Side-chain edits in a nanobody directed at a receiver domain

The starting design was a nanobody of 121 residues, modelled with all three complementarity-determining regions (CDRs) against its target, a cyclic-phosphate processing Receiver domain-containing protein from Bacillales. Every structure and binding outcome described here came from computation rather than experiment.

The target sequence, possibly one domain of the protein: MQRCNIFLDDVRPGPDDYIVVKTAEECILLLKTGEPVSHLSLDHDLGSKRKNGFEVILYLLENQHFPDRITIHSANAPEGKKMYQHLLEGKRTGTVPEHVKVTHRPLPLTF

The starting nanobody: EVQLVESGGGLVQPGGSLRLSCAASGFTFRNRFMYWVRQAPGKGLEWVSEIWPVGNYTKYPDSVKGRFTISRDNAKNTLYLQMNSLRPEDTAVYYCAKQAFGSSPLPFDYRGQGTLVTVSS

Computed backbone of the complex, before any changes:
């Protein structure tokens, strides 16, 4: 069974063969389906009236259902770095499994 | 090239049913949110239904909720709309649409000629 790839961004189209969700709420609901996820790529800024991408990080840490690979692709460097640092702290404490690859790479990226 | 080809429209009496189909090609259908939208004579475009790529999540406006059912067959790259308890106000050209990306002013991207549904006594 092919694992899915998810791209959270309210503006950009994402790479080929990715499911694109535009809100943190949609992303979390998709993760809750239990569909196995290979790559999850997250933006921070999802519109000023909406929850941001950090909410997905909190969901992952609380529910411990991790994709194989997580990328923070936000161009908002300070907020993207905070998301990335939370995941790195999770790896240091054992909350995030060592096999989960975590990167911070603003677009454009090689996927 | 993205193609969306609608079919299944026709003339039907009030209270009747129709099933619309949309054949999709030129993009990875199974990864896209898909939509039905419609345009009544002399009116603007109206969103009618949304279906997620996984999880069987669907959404409808109150005007059609309980009467219309969106579904998809990812193996056949086909989107469906089952329309029951049809009313004269459902008369419109129905379009299949895919998720639009951020350069578009609309949340959905429709390409086909649509299929006409006429509900009349």

Residues are numbered sequentially along each chain, without an antibody scheme. In CDR1, Arg30 formed a salt bridge with target Asp17, Asn31 lay along target Asp17 to Ile19, Arg32 hydrogen-bonded to the backbone of target Tyr18, and Phe33 rested on target Val21. In CDR2, Trp52 and Tyr57 leaned against a target helix, while Pro53 touched target Ile19. In CDR3, Gln99, Ala100 and Gly102 made hydrogen bonds to target Val20, Lys22 and Val11 respectively, and Phe101 covered target Pro13 and Val20. Each candidate was compared with the baseline, the best design up to that point.

1. The first candidate changed phenylalanine 33 to isoleucine in CDR1, and its predicted grip on the target was looser than before. The phenyl ring had rested on Val21 in a target strand, whereas the candidate could not be placed with confidence. Isoleucine is also hydrophobic, which suggested that shape mattered here as well as nonpolar character. The starting design remained the baseline.

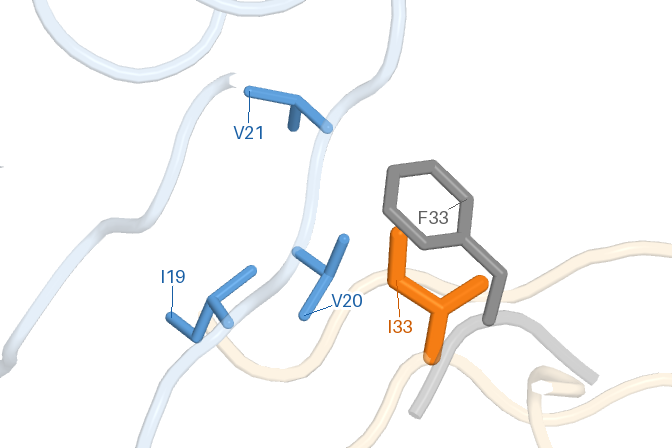
Phenylalanine 33 to isoleucine beside target Ile19, Val20 and Val21, with the old side chain gray, the new one orange and the target residues blue. Only one of the repeated predictions is pictured each time, with dashes for its possible hydrogen bonds; only those that persist from model to model count as bonds in the text.

2. After the edit of tryptophan 52 to asparagine in CDR2, the binder showed a loss in predicted affinity. Trp52 had spanned Glu26, Leu29 and Leu30 on the target helix. No reliable pose emerged with asparagine, a small polar residue that probably could not cover the two leucines as the indole ring had. The edit was dropped.

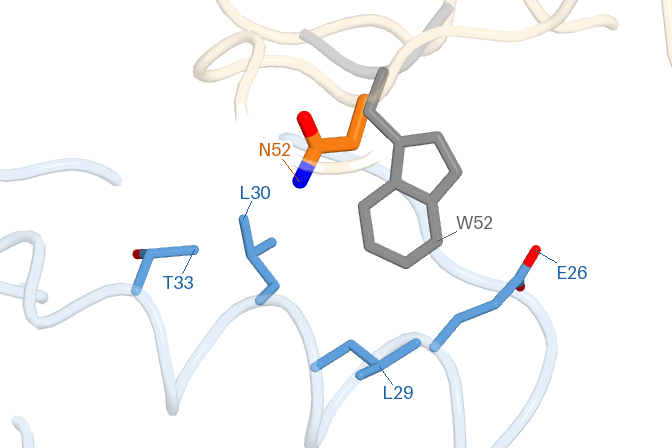
Tryptophan 52 to asparagine, with target Glu26, Leu29, Leu30 and Thr33.

3. For the candidate changing phenylalanine 33 to threonine, computed affinity fell relative to the baseline. The binding mode became uncertain, so no replacement for the contact with target Val21 could be identified. Threonine is short and partly polar, and presumably offered the valine too little nonpolar surface. Phe33 was kept.

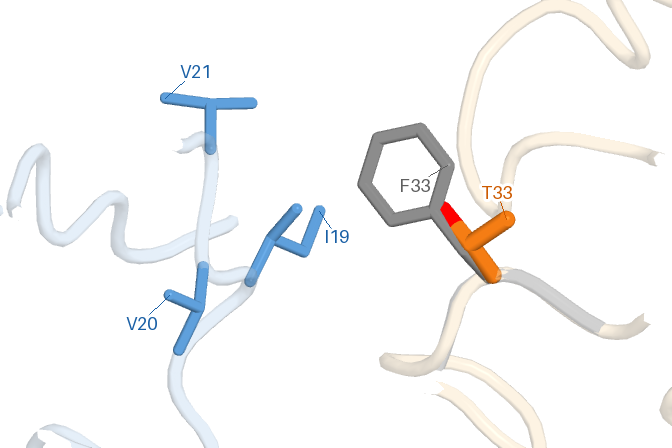
Phenylalanine 33 to threonine, laid onto the baseline pose near target Ile19, Val20 and Val21.

4. The candidate changing phenylalanine 33 to tyrosine performed worse than the baseline in the predictions. It preserved the ring that had met target Val21 and added only a hydroxyl, yet it had no dependable pose. The site may have lacked either room or a hydrogen-bonding partner for that group, and the baseline stood.

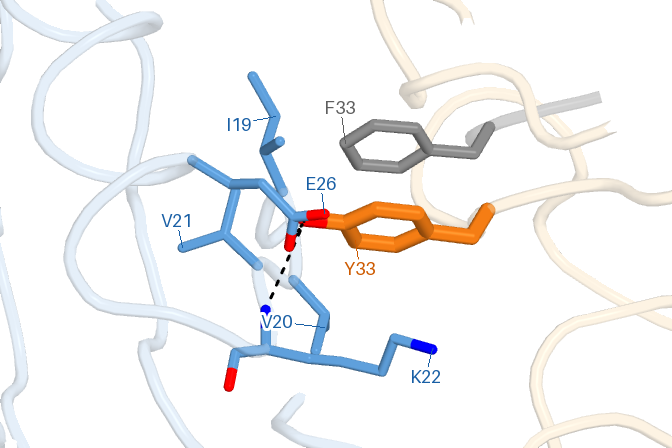
Phenylalanine 33 to tyrosine, with target Ile19 to Lys22 and Glu26.

5. With the edit of phenylalanine 101 to glutamate installed in CDR3, the nanobody was predicted to be a roughly equivalent binder. Glu101 still touched target Pro13 but no longer reached target Val20. Binder Gly102 exchanged its hydrogen bond to target Val11 for one to target Lys22, and binder Asn31 traded packing against target Asp17 for a bond to the backbone of target Asp16. These gains and losses may have offset one another. The edit was not carried forward.

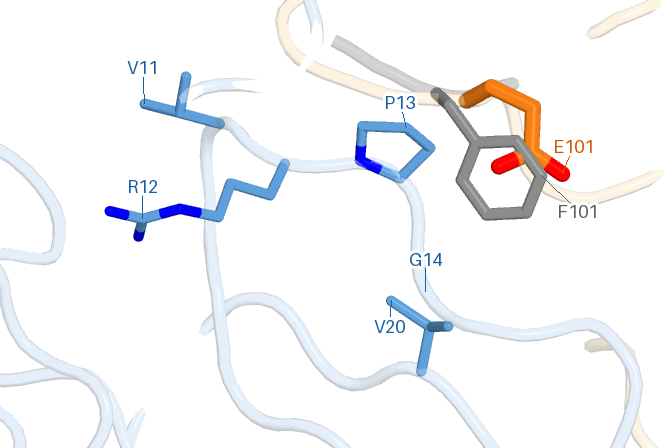
Phenylalanine 101 to glutamate, with target Val11 to Gly14 and Val20.

6. Two edits came together, asparagine 31 to isoleucine and tryptophan 52 to histidine, and the modelled grip loosened. In CDR1, Asn31 had hydrogen-bonded to both the backbone and side chain of target Asp17, which an isoleucine side chain cannot do. Histidine offered the target helix a smaller, more polar ring than tryptophan. The candidate's placement was uncertain and either edit could have been responsible, so neither could be blamed alone. Both were dropped.

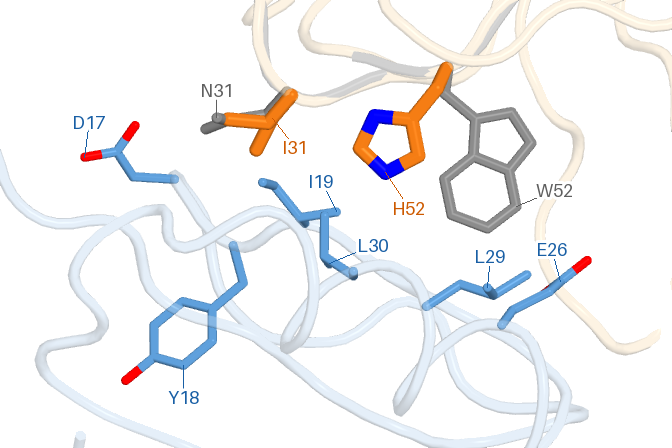
Asparagine 31 to isoleucine and tryptophan 52 to histidine, laid onto the baseline pose near target Asp17 to Ile19, Glu26, Leu29 and Leu30.

7. After the edit of glutamine 99 to glutamate in CDR3, the binder was expected to lose affinity. Gln99 had hydrogen-bonded to the backbone of target Val20, and the new contacts could not be assigned reliably. Glutamate has nearly the same shape, but its charged carboxylate cannot donate a hydrogen bond, a plausible handicap beside a backbone carbonyl. Gln99 stayed.

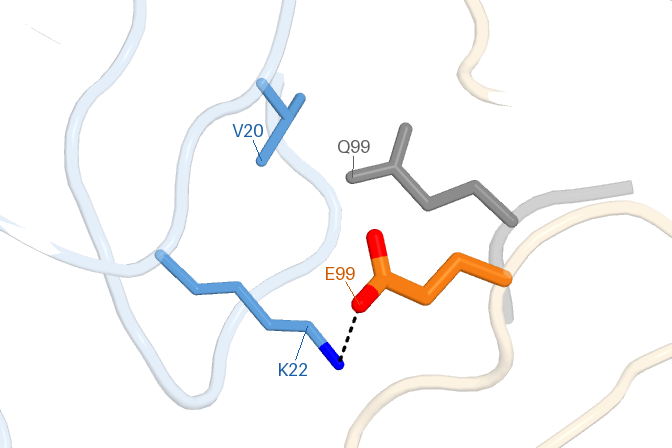
Glutamine 99 to glutamate, with target Val20 and Lys22.

8. For the candidate changing arginine 30 to lysine in CDR1, predicted affinity fell. Arg30 had formed a salt bridge with target Asp17, and although lysine preserved the charge, no trustworthy pose resulted. The longer reach and broader hydrogen bonding of arginine may have mattered. The baseline was unchanged.

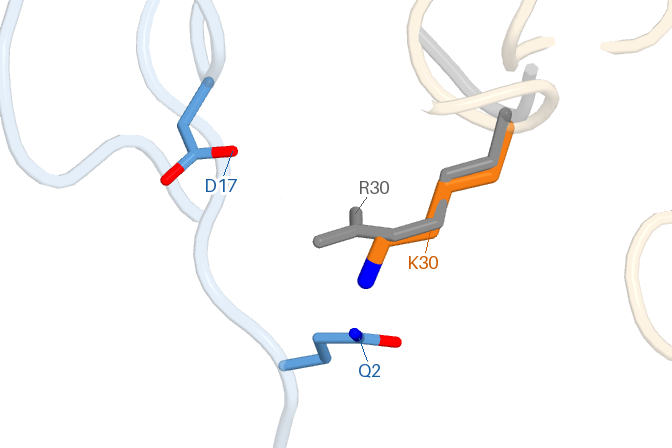
Arginine 30 to lysine, with target Gln2 and Asp17.

9. Against the target, the candidate changing serine 103 to arginine in CDR3 was predicted to perform better than the baseline. Ser103 had made no consistent contact, whereas Arg103 formed a salt bridge with target Asp10 and lay against target Val11. A long, positive side chain apparently reached an acidic site that serine could not. Elsewhere, binder Tyr57 gained contact with target Thr33, and binder Asn31 bonded to the backbone of target Asp16 while losing its packing against Asp17. This candidate became the baseline.

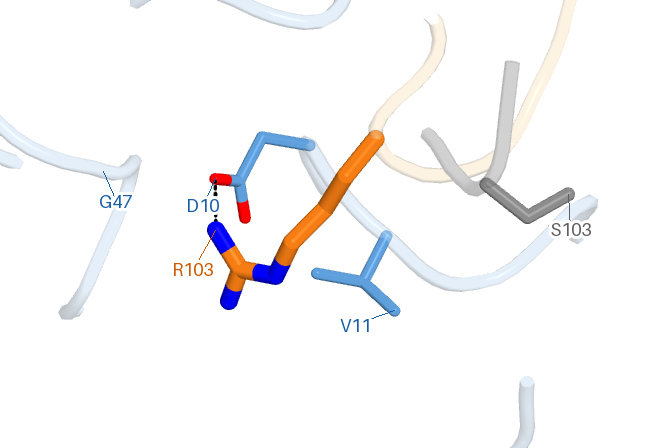
Serine 103 to arginine, with the old binder laid onto the new pose near target Asp10, Val11 and Gly47.

10. With the edit of asparagine 31 to leucine installed, the nanobody was modelled as an inferior binder. Asn31 had hydrogen-bonded to the backbone of target Asp16 and Asp17 while touching Tyr18 and Ile19. Leu31 lay against target Asp17 and Ile19 but made neither bond, suggesting that nonpolar contact could not replace an amide at this loop. The edit was discarded.

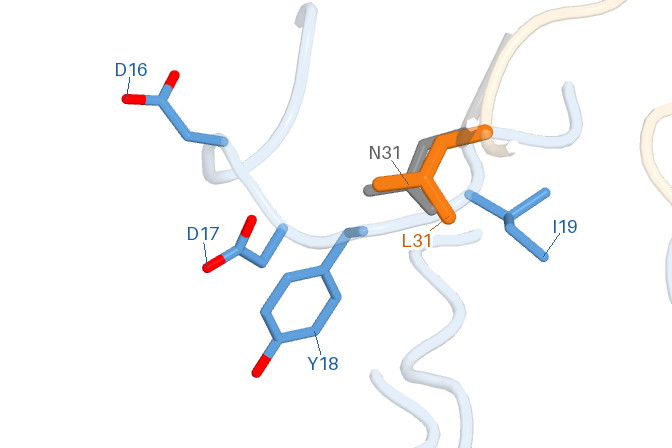
Asparagine 31 to leucine, with target Asp16 to Ile19.

11. The next candidate changed threonine 28 to arginine in CDR1 and glutamine 99 to tryptophan in CDR3, and its predicted grip was far looser. Thr28 had hydrogen-bonded to target Asp16, and Gln99 had both touched target Val20 and bonded to its backbone. No convincing pose remained. A bulky indole might have crowded the target strand, but the two effects could not be separated, and neither edit was kept.

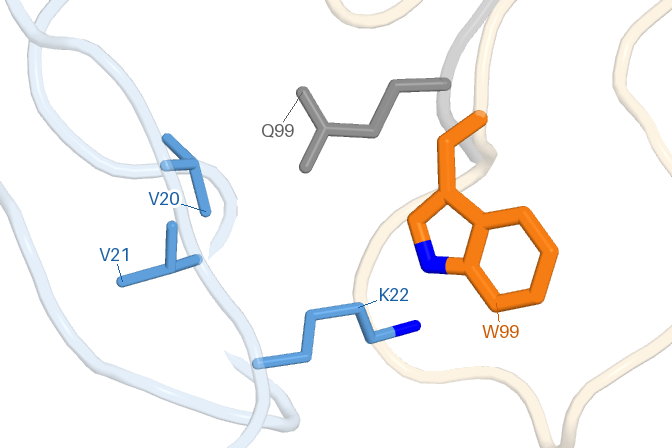
Glutamine 99 to tryptophan, laid onto the baseline pose near target Val20, Val21 and Lys22.

12. After the edit of tryptophan 52 to tyrosine, the binder showed a large loss in computed affinity. Contact with target Glu26, Leu29 and Leu30 gave way to an uncertain placement. An aromatic ring alone seemed insufficient, perhaps because the helix needed the breadth of tryptophan's fused rings. Trp52 was retained.

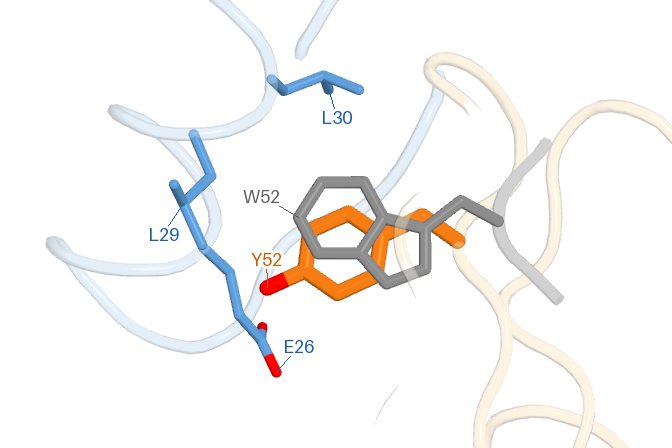
Tryptophan 52 to tyrosine, with target Glu26, Leu29 and Leu30.

13. When glutamine 99 to glutamate was tried again, now alongside Arg103, predicted affinity fell steeply. Once more the amide that had bonded to target Val20 was gone and the complex could not be modelled confidently. The added arginine apparently did not compensate, and the baseline held.

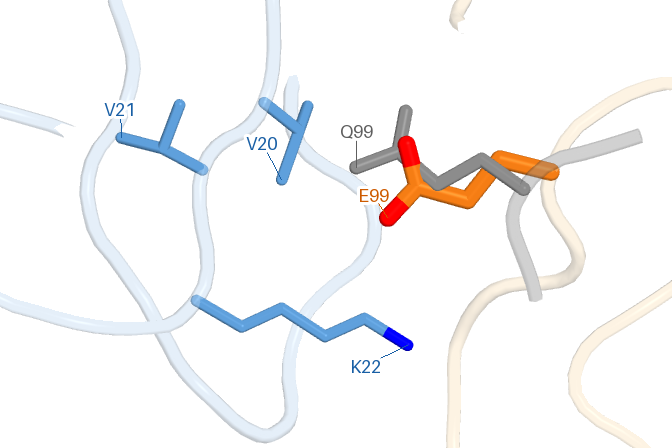
Glutamine 99 to glutamate, with target Val20, Val21 and Lys22.

14. The candidate combining tryptophan 52 to leucine with arginine 103 to glycine performed far worse than the baseline in the predictions. It removed both the ring that covered the target helix and the side chain that paired with target Asp10, and it yielded no secure pose. Both losses were plausible causes, although their shares were unknown. Neither edit was adopted.

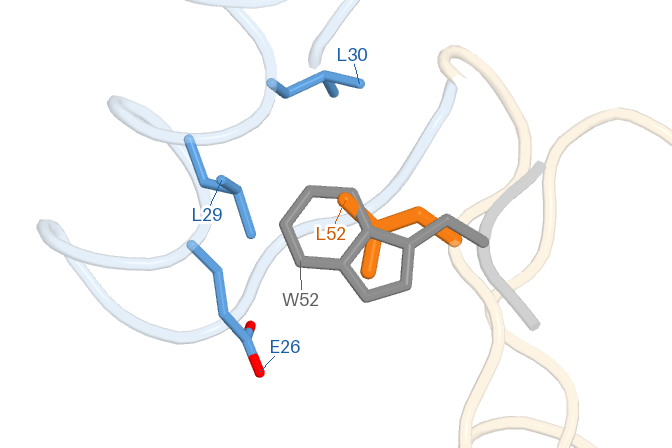
Tryptophan 52 to leucine, with target Glu26, Leu29 and Leu30.

15. With the edit of glycine 102 to lysine installed in CDR3, the nanobody was predicted to be a greatly inferior binder. Gly102 had used its backbone to hydrogen-bond with target Val11 and Lys22, while the candidate's contacts were unresolved. A long side chain may have obstructed this close approach or disfavored a turn that glycine allows. Gly102 remained.

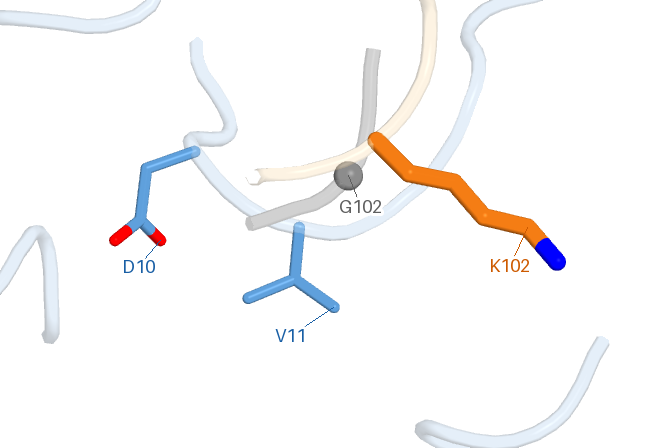
Glycine 102 to lysine, with target Asp10 and Val11.

16. The next candidate paired threonine 28 to asparagine in CDR1 with tyrosine 57 to isoleucine in CDR2, and its modelled grip was tighter than before. Where Thr28 had hydrogen-bonded to target Asp16, Asn28 bonded to that residue's backbone. Tyr57 had rested against target Thr33, which Ile57 only grazed. These contacts did not clearly explain the gain, and neither edit could be credited alone. Both entered the baseline.

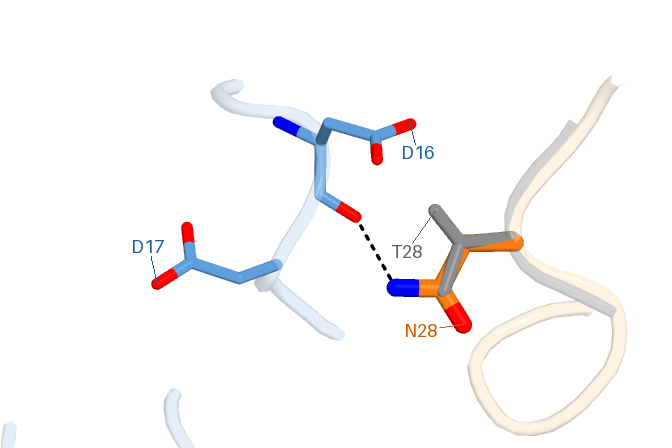
Threonine 28 to asparagine, with target Asp16 and Asp17.

17. After the CDR2 edits of tryptophan 52 to isoleucine and valine 54 to isoleucine, the binder was expected to lose much of its affinity. Val54 had nestled against target Ile19, Leu30 and Glu35, next to the helical patch under binder Trp52. The candidate could not be positioned reliably. The loss agreed with the other replacements of Trp52, although crowding at position 54 could also have contributed. Both edits were set aside.

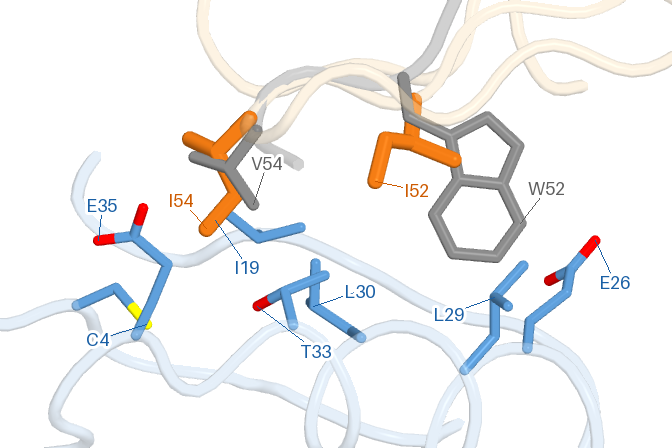
Tryptophan 52 to isoleucine and valine 54 to isoleucine, with target residues including Ile19, Glu26, Leu29, Leu30 and Glu35.

18. For the candidate changing phenylalanine 101 to methionine, predicted affinity rose sharply. Met101 touched target Pro13 and Val20 just as the ring had, but hydrogen bonds shifted elsewhere. Binder Arg103 took over the backbone bond to target Val11 from binder Gly102, which now bonded to target Lys22, and binder Arg32 gained a bond to the backbone of target Asp16. Flexible methionine may have let CDR3 settle more favorably while preserving nonpolar contact that glutamate had partly lost. This candidate became the baseline.

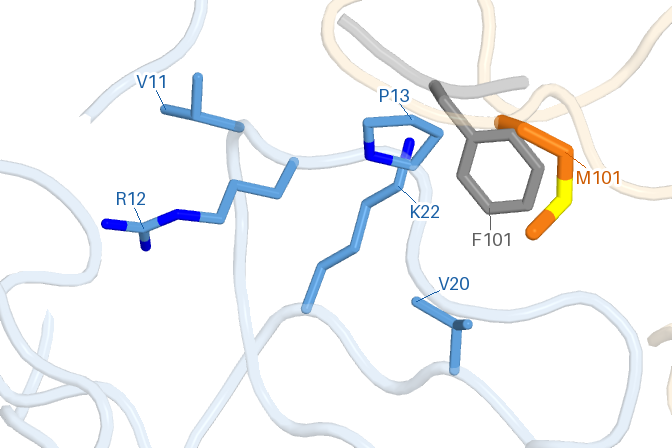
Phenylalanine 101 to methionine, with target Val11, Arg12, Pro13, Val20 and Lys22.

19. Phenylalanine 33 to threonine was repeated on this baseline, and the candidate was predicted to perform worse. Phe33 had still rested on target Val21, whereas the threonine made no lasting contact with the target. This supported the inference that it was too short to replace the ring, and the edit was dropped.

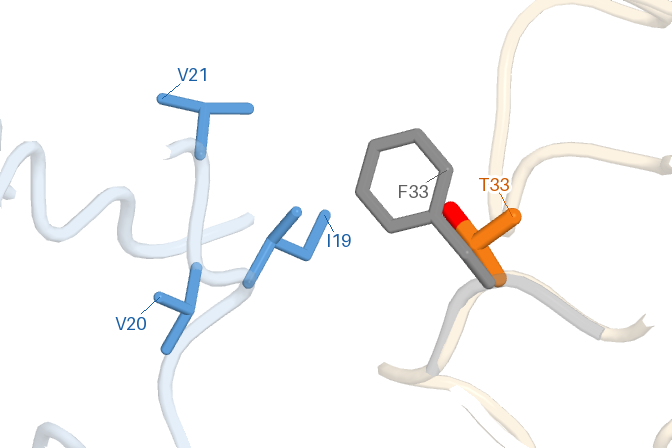
Phenylalanine 33 to threonine, with target Ile19, Val20 and Val21.

The best design overall was candidate 18, which had a confidently modelled interface and was predicted to bind far better than the start. It carried threonine 28 to asparagine, tyrosine 57 to isoleucine, phenylalanine 101 to methionine and serine 103 to arginine.

Its sequence: EVQLVESGGGLVQPGGSLRLSCAASGFNFRNRFMYWVRQAPGKGLEWVSEIWPVGNITKYPDSVKGRFTISRDNAKNTLYLQMNSLRPEDTAVYYCAKQAMGRSPLPFDYRGQGTLVTVSS

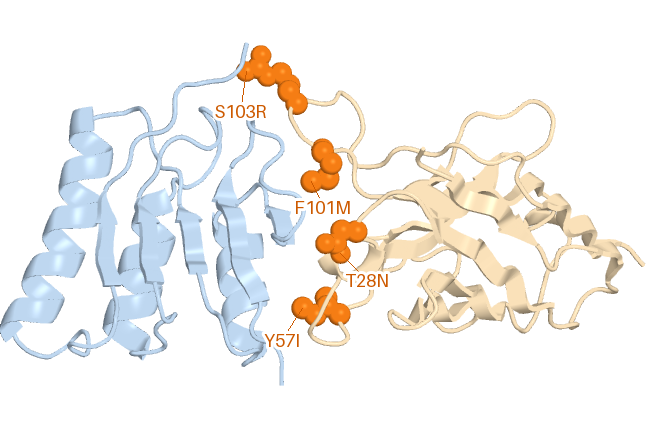
The final complex, with the target pale blue, the binder pale orange and the side chains that differ from the start shown as orange spheres.

The predictions favored a binder with a closely fitted nonpolar center: Phe33 on target Val21, Trp52 across the helix at target Glu26, Leu29 and Leu30, and Pro53 and Val54 against target Ile19. At binder position 101, facing target Pro13 and Val20, they preferred flexible, nonpolar methionine to phenylalanine.

Around this center they favored amides at binder positions 31 and 99 to bond with the target backbone, glycine at 102, and arginine at 30 and 103. The arginines' partners varied, so their value could not be assigned to salt bridges alone. In the final model, Arg30 bonded to target Gln2 and Arg103 to the backbone of target Val11, while binder Arg32 formed a salt bridge with target Asp16. Binder Asn28 and Ile57 were supported only as a pair. The predictions argued against replacing Phe33 or Trp52, even with tyrosine, against exchanging the backbone-binding amides for acidic or hydrophobic groups, and against lysine at position 30 or 102.